# Nanobody designs against a bacterial DUF4258 domain-containing protein

Target, a bacterial DUF4258 domain-containing protein: MENDKRVRLFVDSAVRKELEQRRLSDEEIQRTISLSEKTGKKFVHPVTGHFLAGARQDKVTIWVEYAPREDGFDIYKAYQYRLEVFAWDLKTGNTRGD

Starting nanobody (VHH): QVQLVESGGGPVEAGGSLRLSCAASGRISSNYLLAWFRQAPGKEREFLSVLMWSGGMYSIADSVKGRFTMSRDPAKITVYLQMNGLKPEDTAVYYCAAREPVDIEFIDDPSAYYDWGQGTQVTVSS

The predicted pose of the binder on its target:
């Protein structure tokens, strides 16, 4: 896409199992982190310092908790959040499922 | 819908500190976003900070990073804005706002928030 370089993901076995259960791909996670790193828009955990990135794809937002490391990112958690009835395109108006 | 009530504003001398509170009532989902904005006279609303209710993760606007911090108390369903090193240019009405998350792109856009408090006045004397 805008940058062809893939960010390297470091995922322990327990987290990998959860990602597979949720059917979240490395590509989705990489895209989500890349957006937040490019824009600087990310949340920070007040205790651990881990970041939370989010990226919307259609009616689902993918959330990723991560931290930078020397040659990539550690992945601590990722999940999907469905926005079907509450999604807004505020620049063009309400886009609820009509 | 979420109802929001701000408190803790008032007059303060330059260099001083205030802690604003925003008490929430109604339904709050785990991913609900609670944000602080301010509006100085003759200016548009300015984003200050946002907190995701689940886990208390937050983001702070660069303009106030280092001086303002955001936190929550889950037992009281309340978020806080701790403001240190206050300057006369911090004089404004401070608003709490809430929304369900759509994505991270619009967290700093006041038009993306549908639940707002009444505001609390902060006046910083020089």
């Amino acid at each position: 896409m805008e940058n062809d370089k893939r960010v390297r993901l470091f995922v322990d076995s327990a987290v990998r199992k959860e990602l597979e259960q949720r059917r979240l791909s490395d590509e989705e996670i990489q895209r989500t982190i890349s957006l937040s790193e490019k824009t600087g828009k990310k949340f920070v955990h007040p205790v651990t310092g881990h970041f939370l990135a989010g990226a919307r794809q259609d009616k689902v937002t993918i959330w990723v908790e991560y931290a930078p490391r020397e040659d990539g990112f550690d992945i601590y958690k990722a999940y999907q959040y469905r926005l079907e009835v509450f999604a807004w395109d505020l620049k063009t108006g309400n886009t609820r499922g009509d | 819908q979420v109802q929001l009530v701000e408190s803790g504003g008032g007059p303060v001398e330059a260099g001083g500190s205030l802690r604003l509170s925003c008490a929430a009532s109604g339904r709050i989902s785990s991913n609900y976003l609670l944000a602080w904005f301010r509006q100085a006279p003759g200016k548009e609303r300015e984003f200050l900070s946002v907190l995701m209710w689940s886990g208390g993760m937050y983001s702070i606007a660069d303009s106030v990073k280092g001086r303002f911090t955001m936190s929550r108390d889950p037992a009281k369903i309340t978020v806080y804005l701790q403001m240190n090193g206050l300057k006369p240019e911090d004089t404004a009405v401070y608003y709490c706002a809430a929304r369900e998350p759509v994505d991270i792109e619009f967290i700093d856009d006041p038009s993306a928030y549908y639940d707002w408090g009444q505001g609390t006045q902060v006046t910083v004397s020089s």

The site lay mainly on the target's β-strands, which presented F43, L52, W63, Y79 and Y81 near the basic residues K41 and R56. In the starting binder, CDR1 and CDR2 gathered around target F43, while CDR3 stretched across K41, G54, R56 and W63. Residues are numbered sequentially along each chain, not by an antibody scheme.

All structures and differences in binding described here were computed, and none was measured. Each design was made from the running best, initially the starting nanobody, and compared with it.

## CDR1, CDR2 and the surface around F43

Design 1 changed L to F at position 33. Relative to the running best, it was predicted to bind about the same. This CDR1 residue lay against target F43 as either leucine or phenylalanine, although the binder settled in a different position. The ring found no new partner, and the change was not kept.

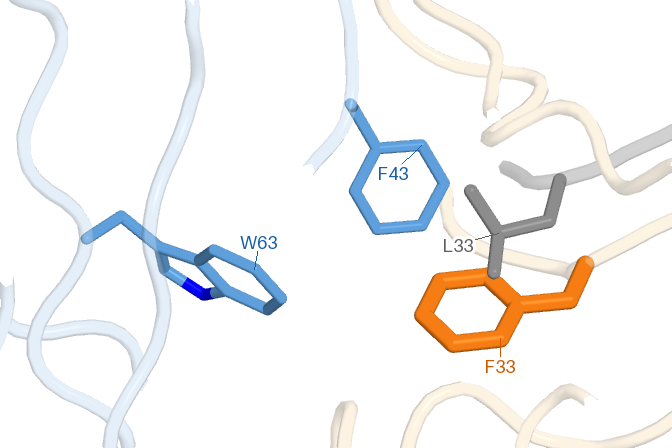
L to F at position 33 beside target F43 and W63, with the old side chain in gray, the new one in orange and target residues in blue. Each close-up shows one of several predicted models, with close polar atoms joined by dashes; the text counts only contacts that most of the models share.

In design 2, with N to V at position 31 and E to D at position 100, the modelled interaction was roughly preserved. Binder V31 rested on target Y81, as the asparagine had. The shorter acid at position 100 lost its hydrogen bond to Y81 and only grazed target L90, and the binder moved. That bond seemed dispensable, unless the valine or the movement compensated. Neither change was kept.

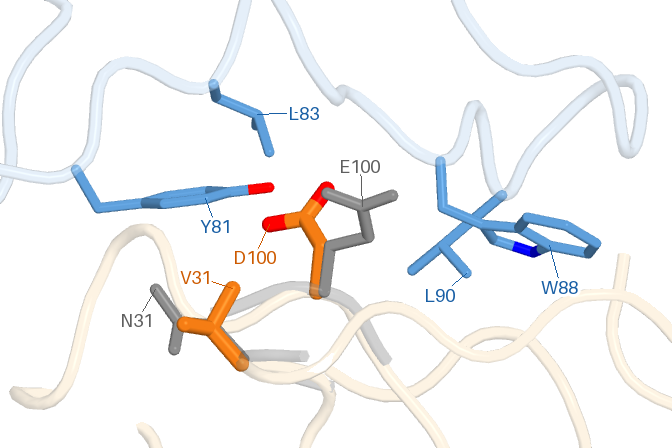
N to V at position 31 and E to D at position 100 near target Y81 and L90, with the old binder laid onto the new pose.

Design 3, L to V at position 33 with I to A at position 107, gave a large loss in predicted affinity. Both original side chains had touched target F43, and the variant could not be placed reliably on the target. Shrinking them together may have removed too much hydrophobic cover from the ring. Both changes were discarded.

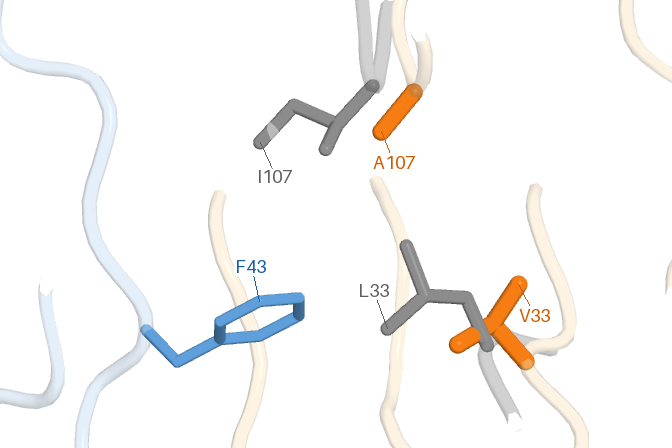
L to V at position 33 and I to A at position 107, with target F43.

Design 4 changed Y to T at position 58 and was predicted to bind better than the running best. The tyrosine had lain against target V44 and P46 while its backbone hydrogen-bonded to that of V44. Threonine kept the bond and gave up the other contacts, so contacts alone did not explain the gain. One possibility is that a β-branched residue favored the extended backbone suited to pairing with a strand. This design became the running best.

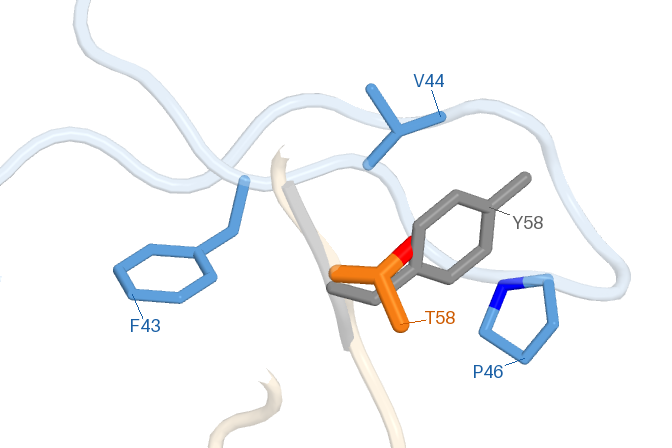
Y to T at position 58, with target F43, V44 and P46.

In design 5, with V to A at position 50 and E to N at position 105, the modelled interaction was weakened. Alanine scarcely reached target F43, which valine had covered, while binder N105 kept the backbone hydrogen bond to target K41. Among other rearrangements, binder I107 closed onto F43, but binder M52, P101 and V102 lost touch with target L52, Y81 and R56, respectively. Either the thinner packing or the lost negative charge could have been responsible, and neither change was kept.

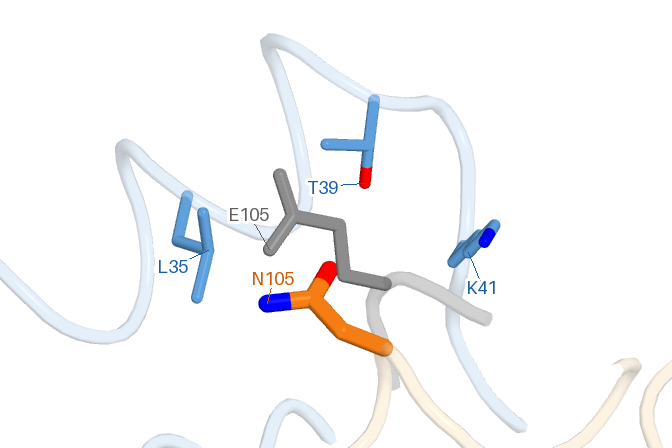
E to N at position 105, with target L35, T39 and K41.

## CDR3 between K41 and R56

Design 6, I to E at position 104 with E to K at position 105, brought a large drop in predicted affinity. Binder I104 had been nestled among target K41, K42, F43, A53, G54 and W63, and no dependable complex emerged for the variant. Burying a carboxylate there would be costly, as might placing a lysine near target K41, but the two effects could not be separated. The running best was unchanged.

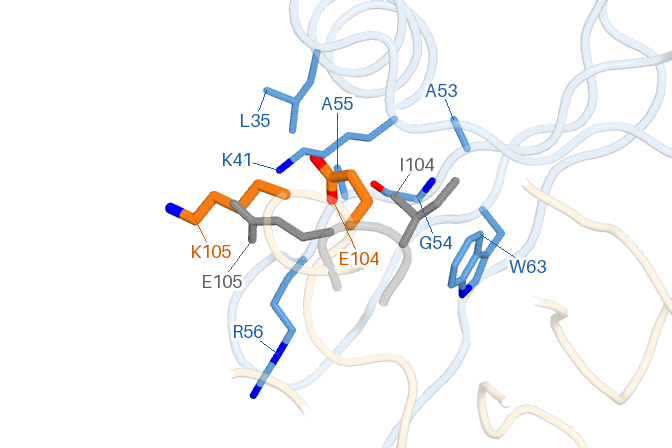
I to E at position 104 and E to K at position 105, with target K41, A53, G54, R56 and W63.

Design 7 combined D to T at position 103 with E to N at position 105 and was expected to bind worse than the running best. Threonine only brushed target R56, against which the aspartate had rested, and asparagine lost the backbone hydrogen bond to target K41. Binder S59 also drew away from target F43. Removing two acids beside a basic patch may have loosened the loop, and both changes were dropped.

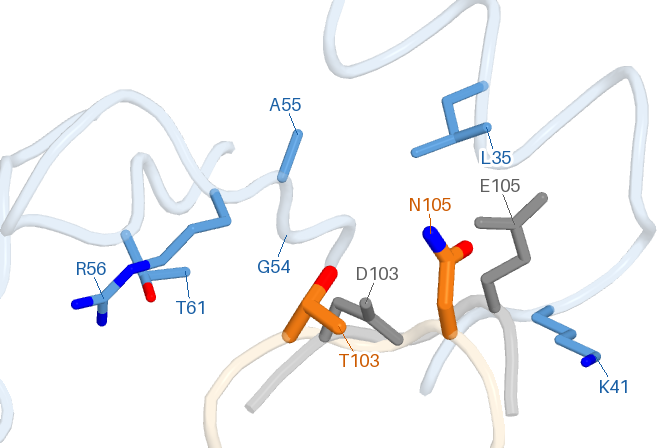
D to T at position 103 and E to N at position 105, with target L35, K41 and R56.

In design 8, with D to S at position 103 alone, the computed interaction was essentially preserved. Serine made only glancing contacts around target R56, and binder V102 also left that residue. In exchange, binder I104 formed a backbone hydrogen bond with target G54, and both I104 and E105 reached target L35. An acid at position 103 thus appeared unnecessary, though the serine was not carried forward.

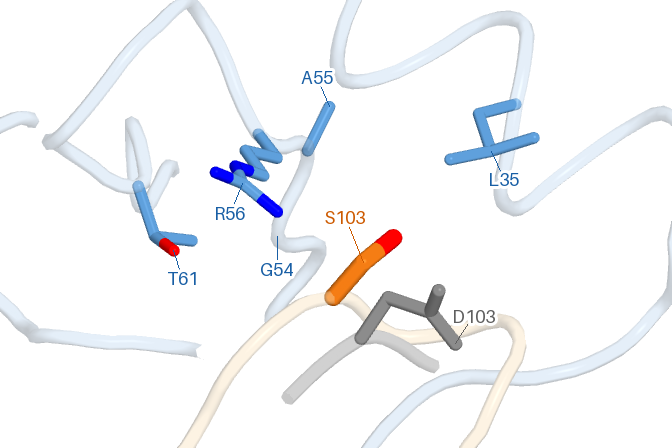
D to S at position 103, with target L35, G54, A55, R56 and T61.

Design 9, I to W at position 104, produced a large loss in predicted affinity. The isoleucine had fitted between target F43, G54 and W63, whereas the tryptophan variant yielded no trustworthy arrangement of the two proteins. Because this was the only change, the likeliest reading was that the recess could not hold an indole. It was discarded.

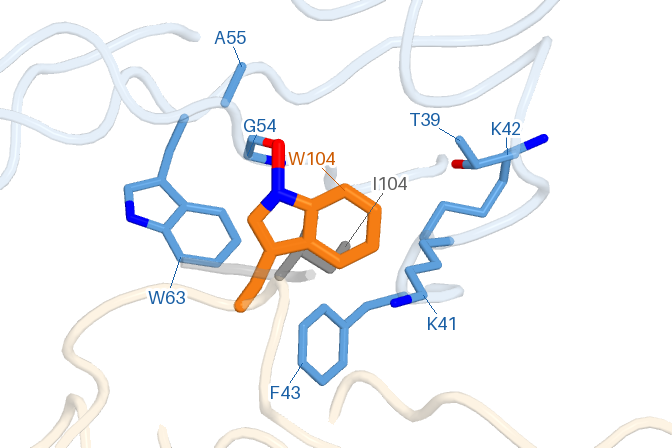
I to W at position 104, with target K41, F43, G54 and W63.

Design 10 changed D to W at position 108 and was expected to bind worse than the running best. The salt bridge to target K41 gave way to simple contact with the lysine, and the binder was displaced. Binder D103 gained a salt bridge to target R56, but binder V102 lost its backbone hydrogen bond to target T61, and binder N31 left target Y81. The original charge pair may have helped hold CDR3 in register, and D108 was retained.

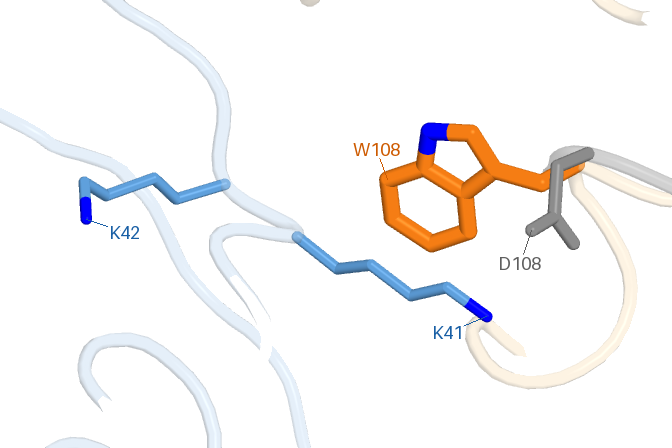
D to W at position 108 near target K41 and K42, with the old binder laid onto the new pose.

In design 11, with E to R at position 100 and I to L at position 104, the modelled interaction was weakened. Arginine lost the hydrogen bond to target Y81 and came only lightly against target E84, while neighboring binder P101 also left Y81. Leucine kept most of the isoleucine's partners, apart from target K42. The cost could have arisen at either position, and neither change was kept.

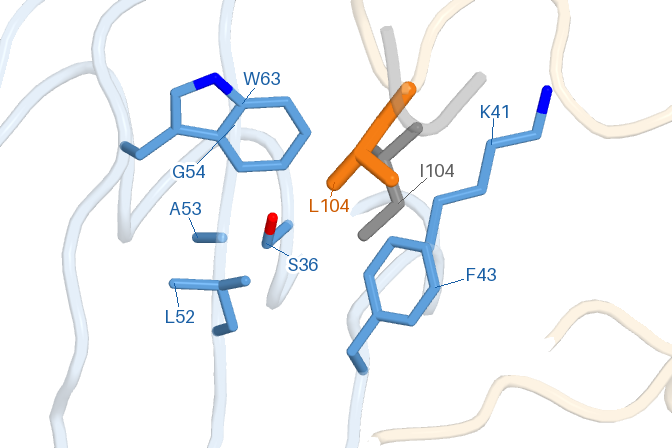
I to L at position 104, with target K41, F43, A53, G54 and W63.

## The segment from K41 to F43

Design 12, V to L at position 50 with S to T at position 59, gave a large fall in predicted affinity. Both original residues had touched target F43, and the serine had hydrogen-bonded to the backbone of target K42. The variant had no well-defined placement. Crowding near F43 was a plausible cause, though it could not be assigned to either change, and both were discarded.

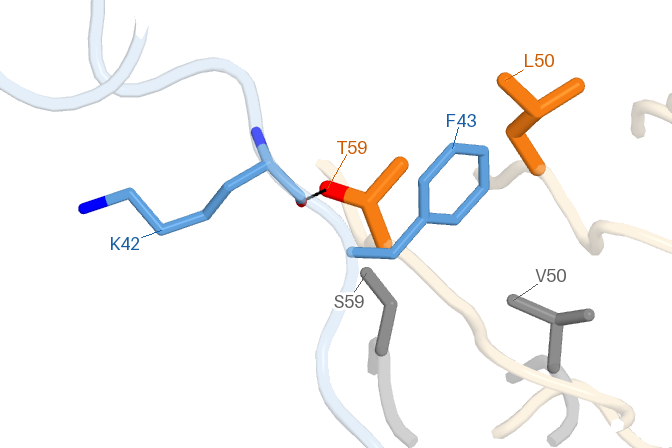
V to L at position 50 and S to T at position 59, with target K42 and F43.

Design 13 combined E to Y at position 105 with I to W at position 107 and was predicted to bind worse than the running best. Tyrosine kept the backbone bond to target K41, reached L35 and R56, and hydrogen-bonded to the R56 backbone. Tryptophan spread over target K41, K42 and F43, where isoleucine had only skimmed F43. However, the binder moved, its V102 and D103 left R56, and its I104 left F43. The rings seemed to win contacts at their neighbors' expense and were not kept.

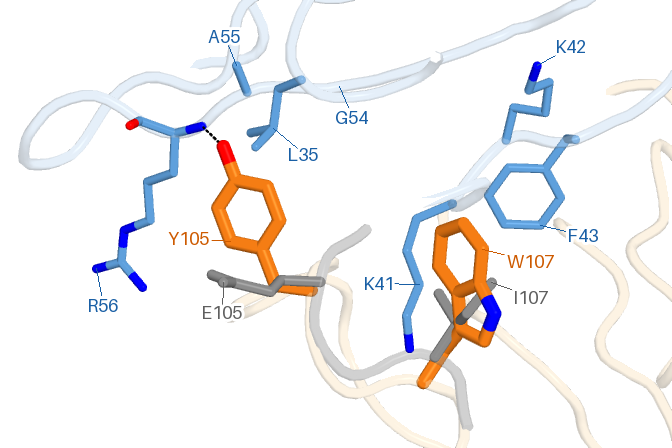
E to Y at position 105 and I to W at position 107, with target L35, K41, K42, F43 and R56.

In design 14, with S to Y at position 59 and V to R at position 102, the modelled interaction was strengthened. Tyrosine gave up the hydrogen bond to the target K42 backbone and lay along K41, K42 and F43, where lysine's long aliphatic stem can suit a ring. Arginine kept the backbone bond to target T61 and exchanged contact with R56 for L83 and L90. Binder I107 also settled against F43. The changes could not be credited separately, and both entered the running best.

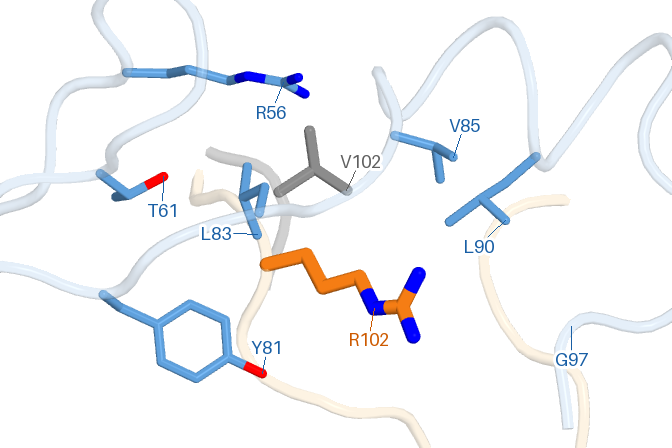
V to R at position 102, with target R56, T61, L83 and L90.

Design 15, Y to N at position 59, resulted in a loss of predicted affinity. Asparagine restored the hydrogen bond to the target K42 backbone but gave up the ring's contact with K41, K42 and F43. Binder I104 reached K42, while binder I107 slipped off F43. Broad surface contact appeared more valuable here than the polar bond, and Y59 stayed.

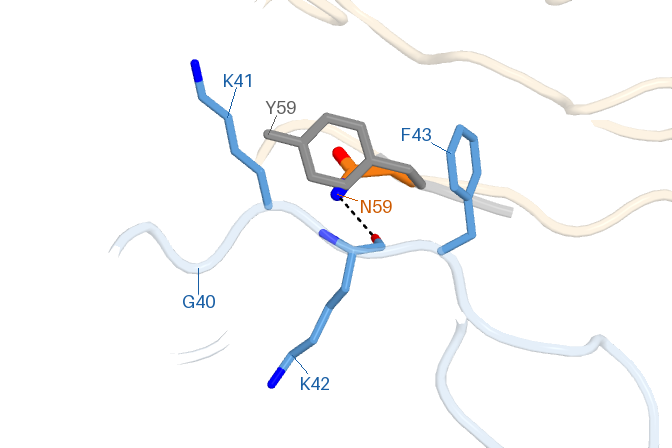
Y to N at position 59, with target G40, K41, K42 and F43.

## The surface around G54 and W63

Design 16 changed I to T at position 104 and was expected to bind better than the running best. Isoleucine had touched target K41, F43 and G54. Threonine rested against F43, A53 and W63, hydrogen-bonded to the backbones of K41 and G54, and paired its own backbone with G54. Nearby, binder E100, R102 and D108 gained contact with target L83, R56 and K41, respectively. The recess apparently offered backbone polar groups that a hydroxyl could satisfy while the methyl group faced the hydrophobic wall. The change was carried forward.

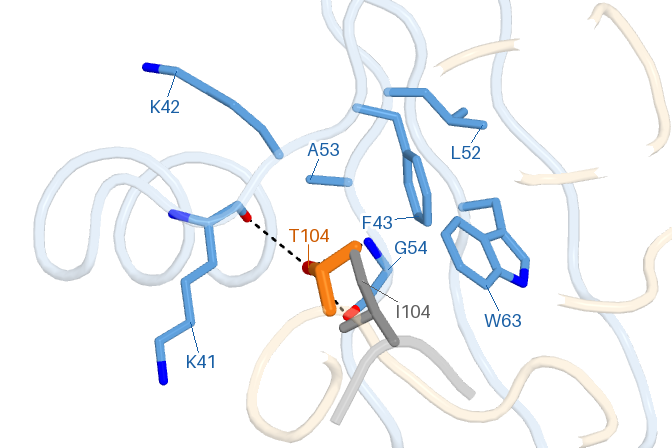
I to T at position 104, with target K41, F43, A53, G54 and W63.

In design 17, with T to L at position 104 and Y to N at position 114, the computed interaction was greatly weakened. Leucine occupied the same recess without the threonine's hydrogen bonds, and asparagine made no lasting contact where tyrosine had met target R96. Binder N31 regained target Y81, but the contacts just gained by binder E100 and D108 disappeared. The result fitted a preference for threonine at position 104, although losing Y114 may also have mattered. Neither change was kept.

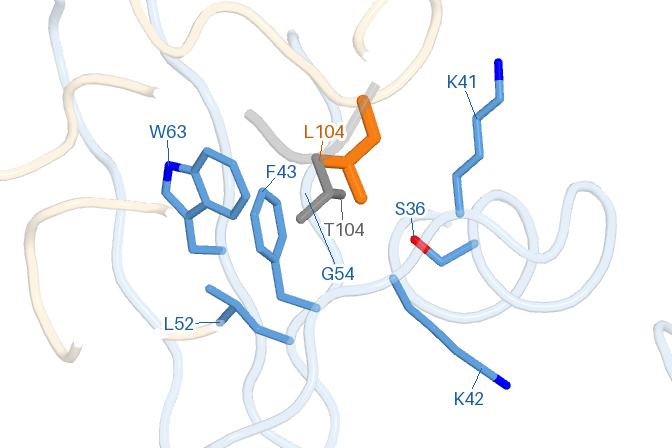
T to L at position 104, with target K41, F43, G54 and W63.

Design 18, M to L at position 52 with P to R at position 101, gave a gain in predicted affinity. The binder's new leucine kept contact with target F43 but no longer reached target L52 or W63. Arginine stayed against W63, as proline had, and traded target Y81 for Y79, to which it also hydrogen-bonded. Binder E100 left target L83. Arginine's flat, hydrogen-bonding head suits aromatic surfaces and may have contributed, but neither change was tested alone. Both joined the running best.

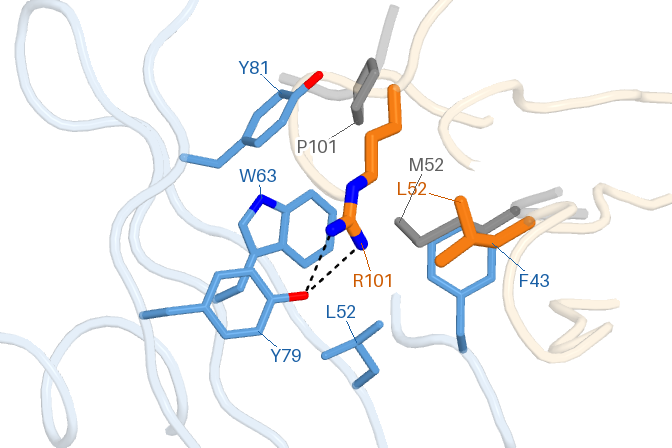
M to L at position 52 and P to R at position 101, with target F43, L52, W63, Y79 and Y81.

Design 19 changed L to N at position 52 and was predicted to bind far worse than the running best. Asparagine still touched target F43, but the binder was repositioned and its R101 lost all contact with target Y79, including the hydrogen bond. An amide was probably a poor fit for a hydrophobic spot that had accepted methionine and leucine. The leucine was retained.

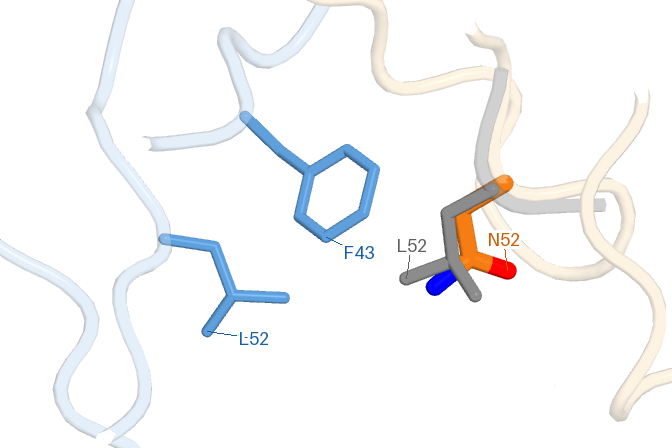
L to N at position 52 of the binder, with target F43 and L52.

## The whole interface

The best overall was design 18, which carried L52, T58, Y59, R101, R102 and T104. It was predicted to bind far better than the starting nanobody, and its interface was modelled with confidence.

Final nanobody: QVQLVESGGGPVEAGGSLRLSCAASGRISSNYLLAWFRQAPGKEREFLSVLLWSGGMTYIADSVKGRFTMSRDPAKITVYLQMNGLKPEDTAVYYCAARERRDTEFIDDPSAYYDWGQGTQVTVSS

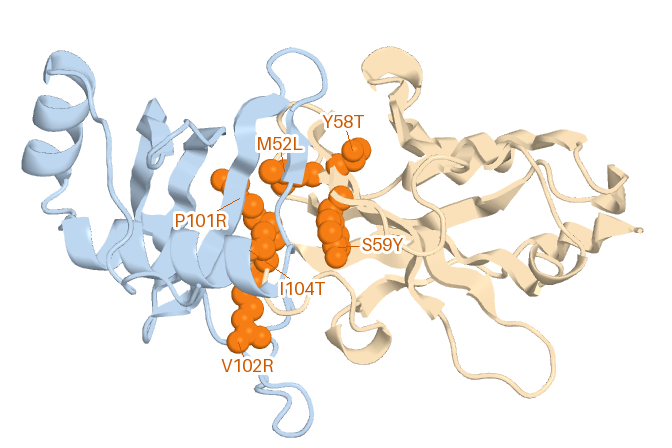
The final complex, with the target in pale blue, the binder in pale orange and side chains that differ from the start as orange spheres.

The predictions favored hydrophobic cover for target F43, supplied by binder L33, V50, L52, M57 and I107. In CDR2, they favored threonine at position 58, paired through its backbone with target V44, and an aromatic ring at position 59 along target K41 and K42.

In CDR3, the clearest predicted preference was at position 104, for a small, branched side chain with a hydroxyl able to reach the target backbone at K41 and G54. Aspartate at position 108 suited target K41, and every design that replaced binder E105 fared worse, though always with a second change. Arginines at positions 101 and 102 reached target Y79 and L83, the latter despite lying near the like-charged R56, but each arrived with another change. Binder R99, S111 and Y114 extended the final interface to the target loop from N94 to R96.

The predictions disfavored tryptophan at position 104 or 108 and asparagine at position 52 or 59. Less certainly, because the changes came in pairs, they argued against an acid or leucine at position 104, resizing V50, and trimming L33 and I107 together.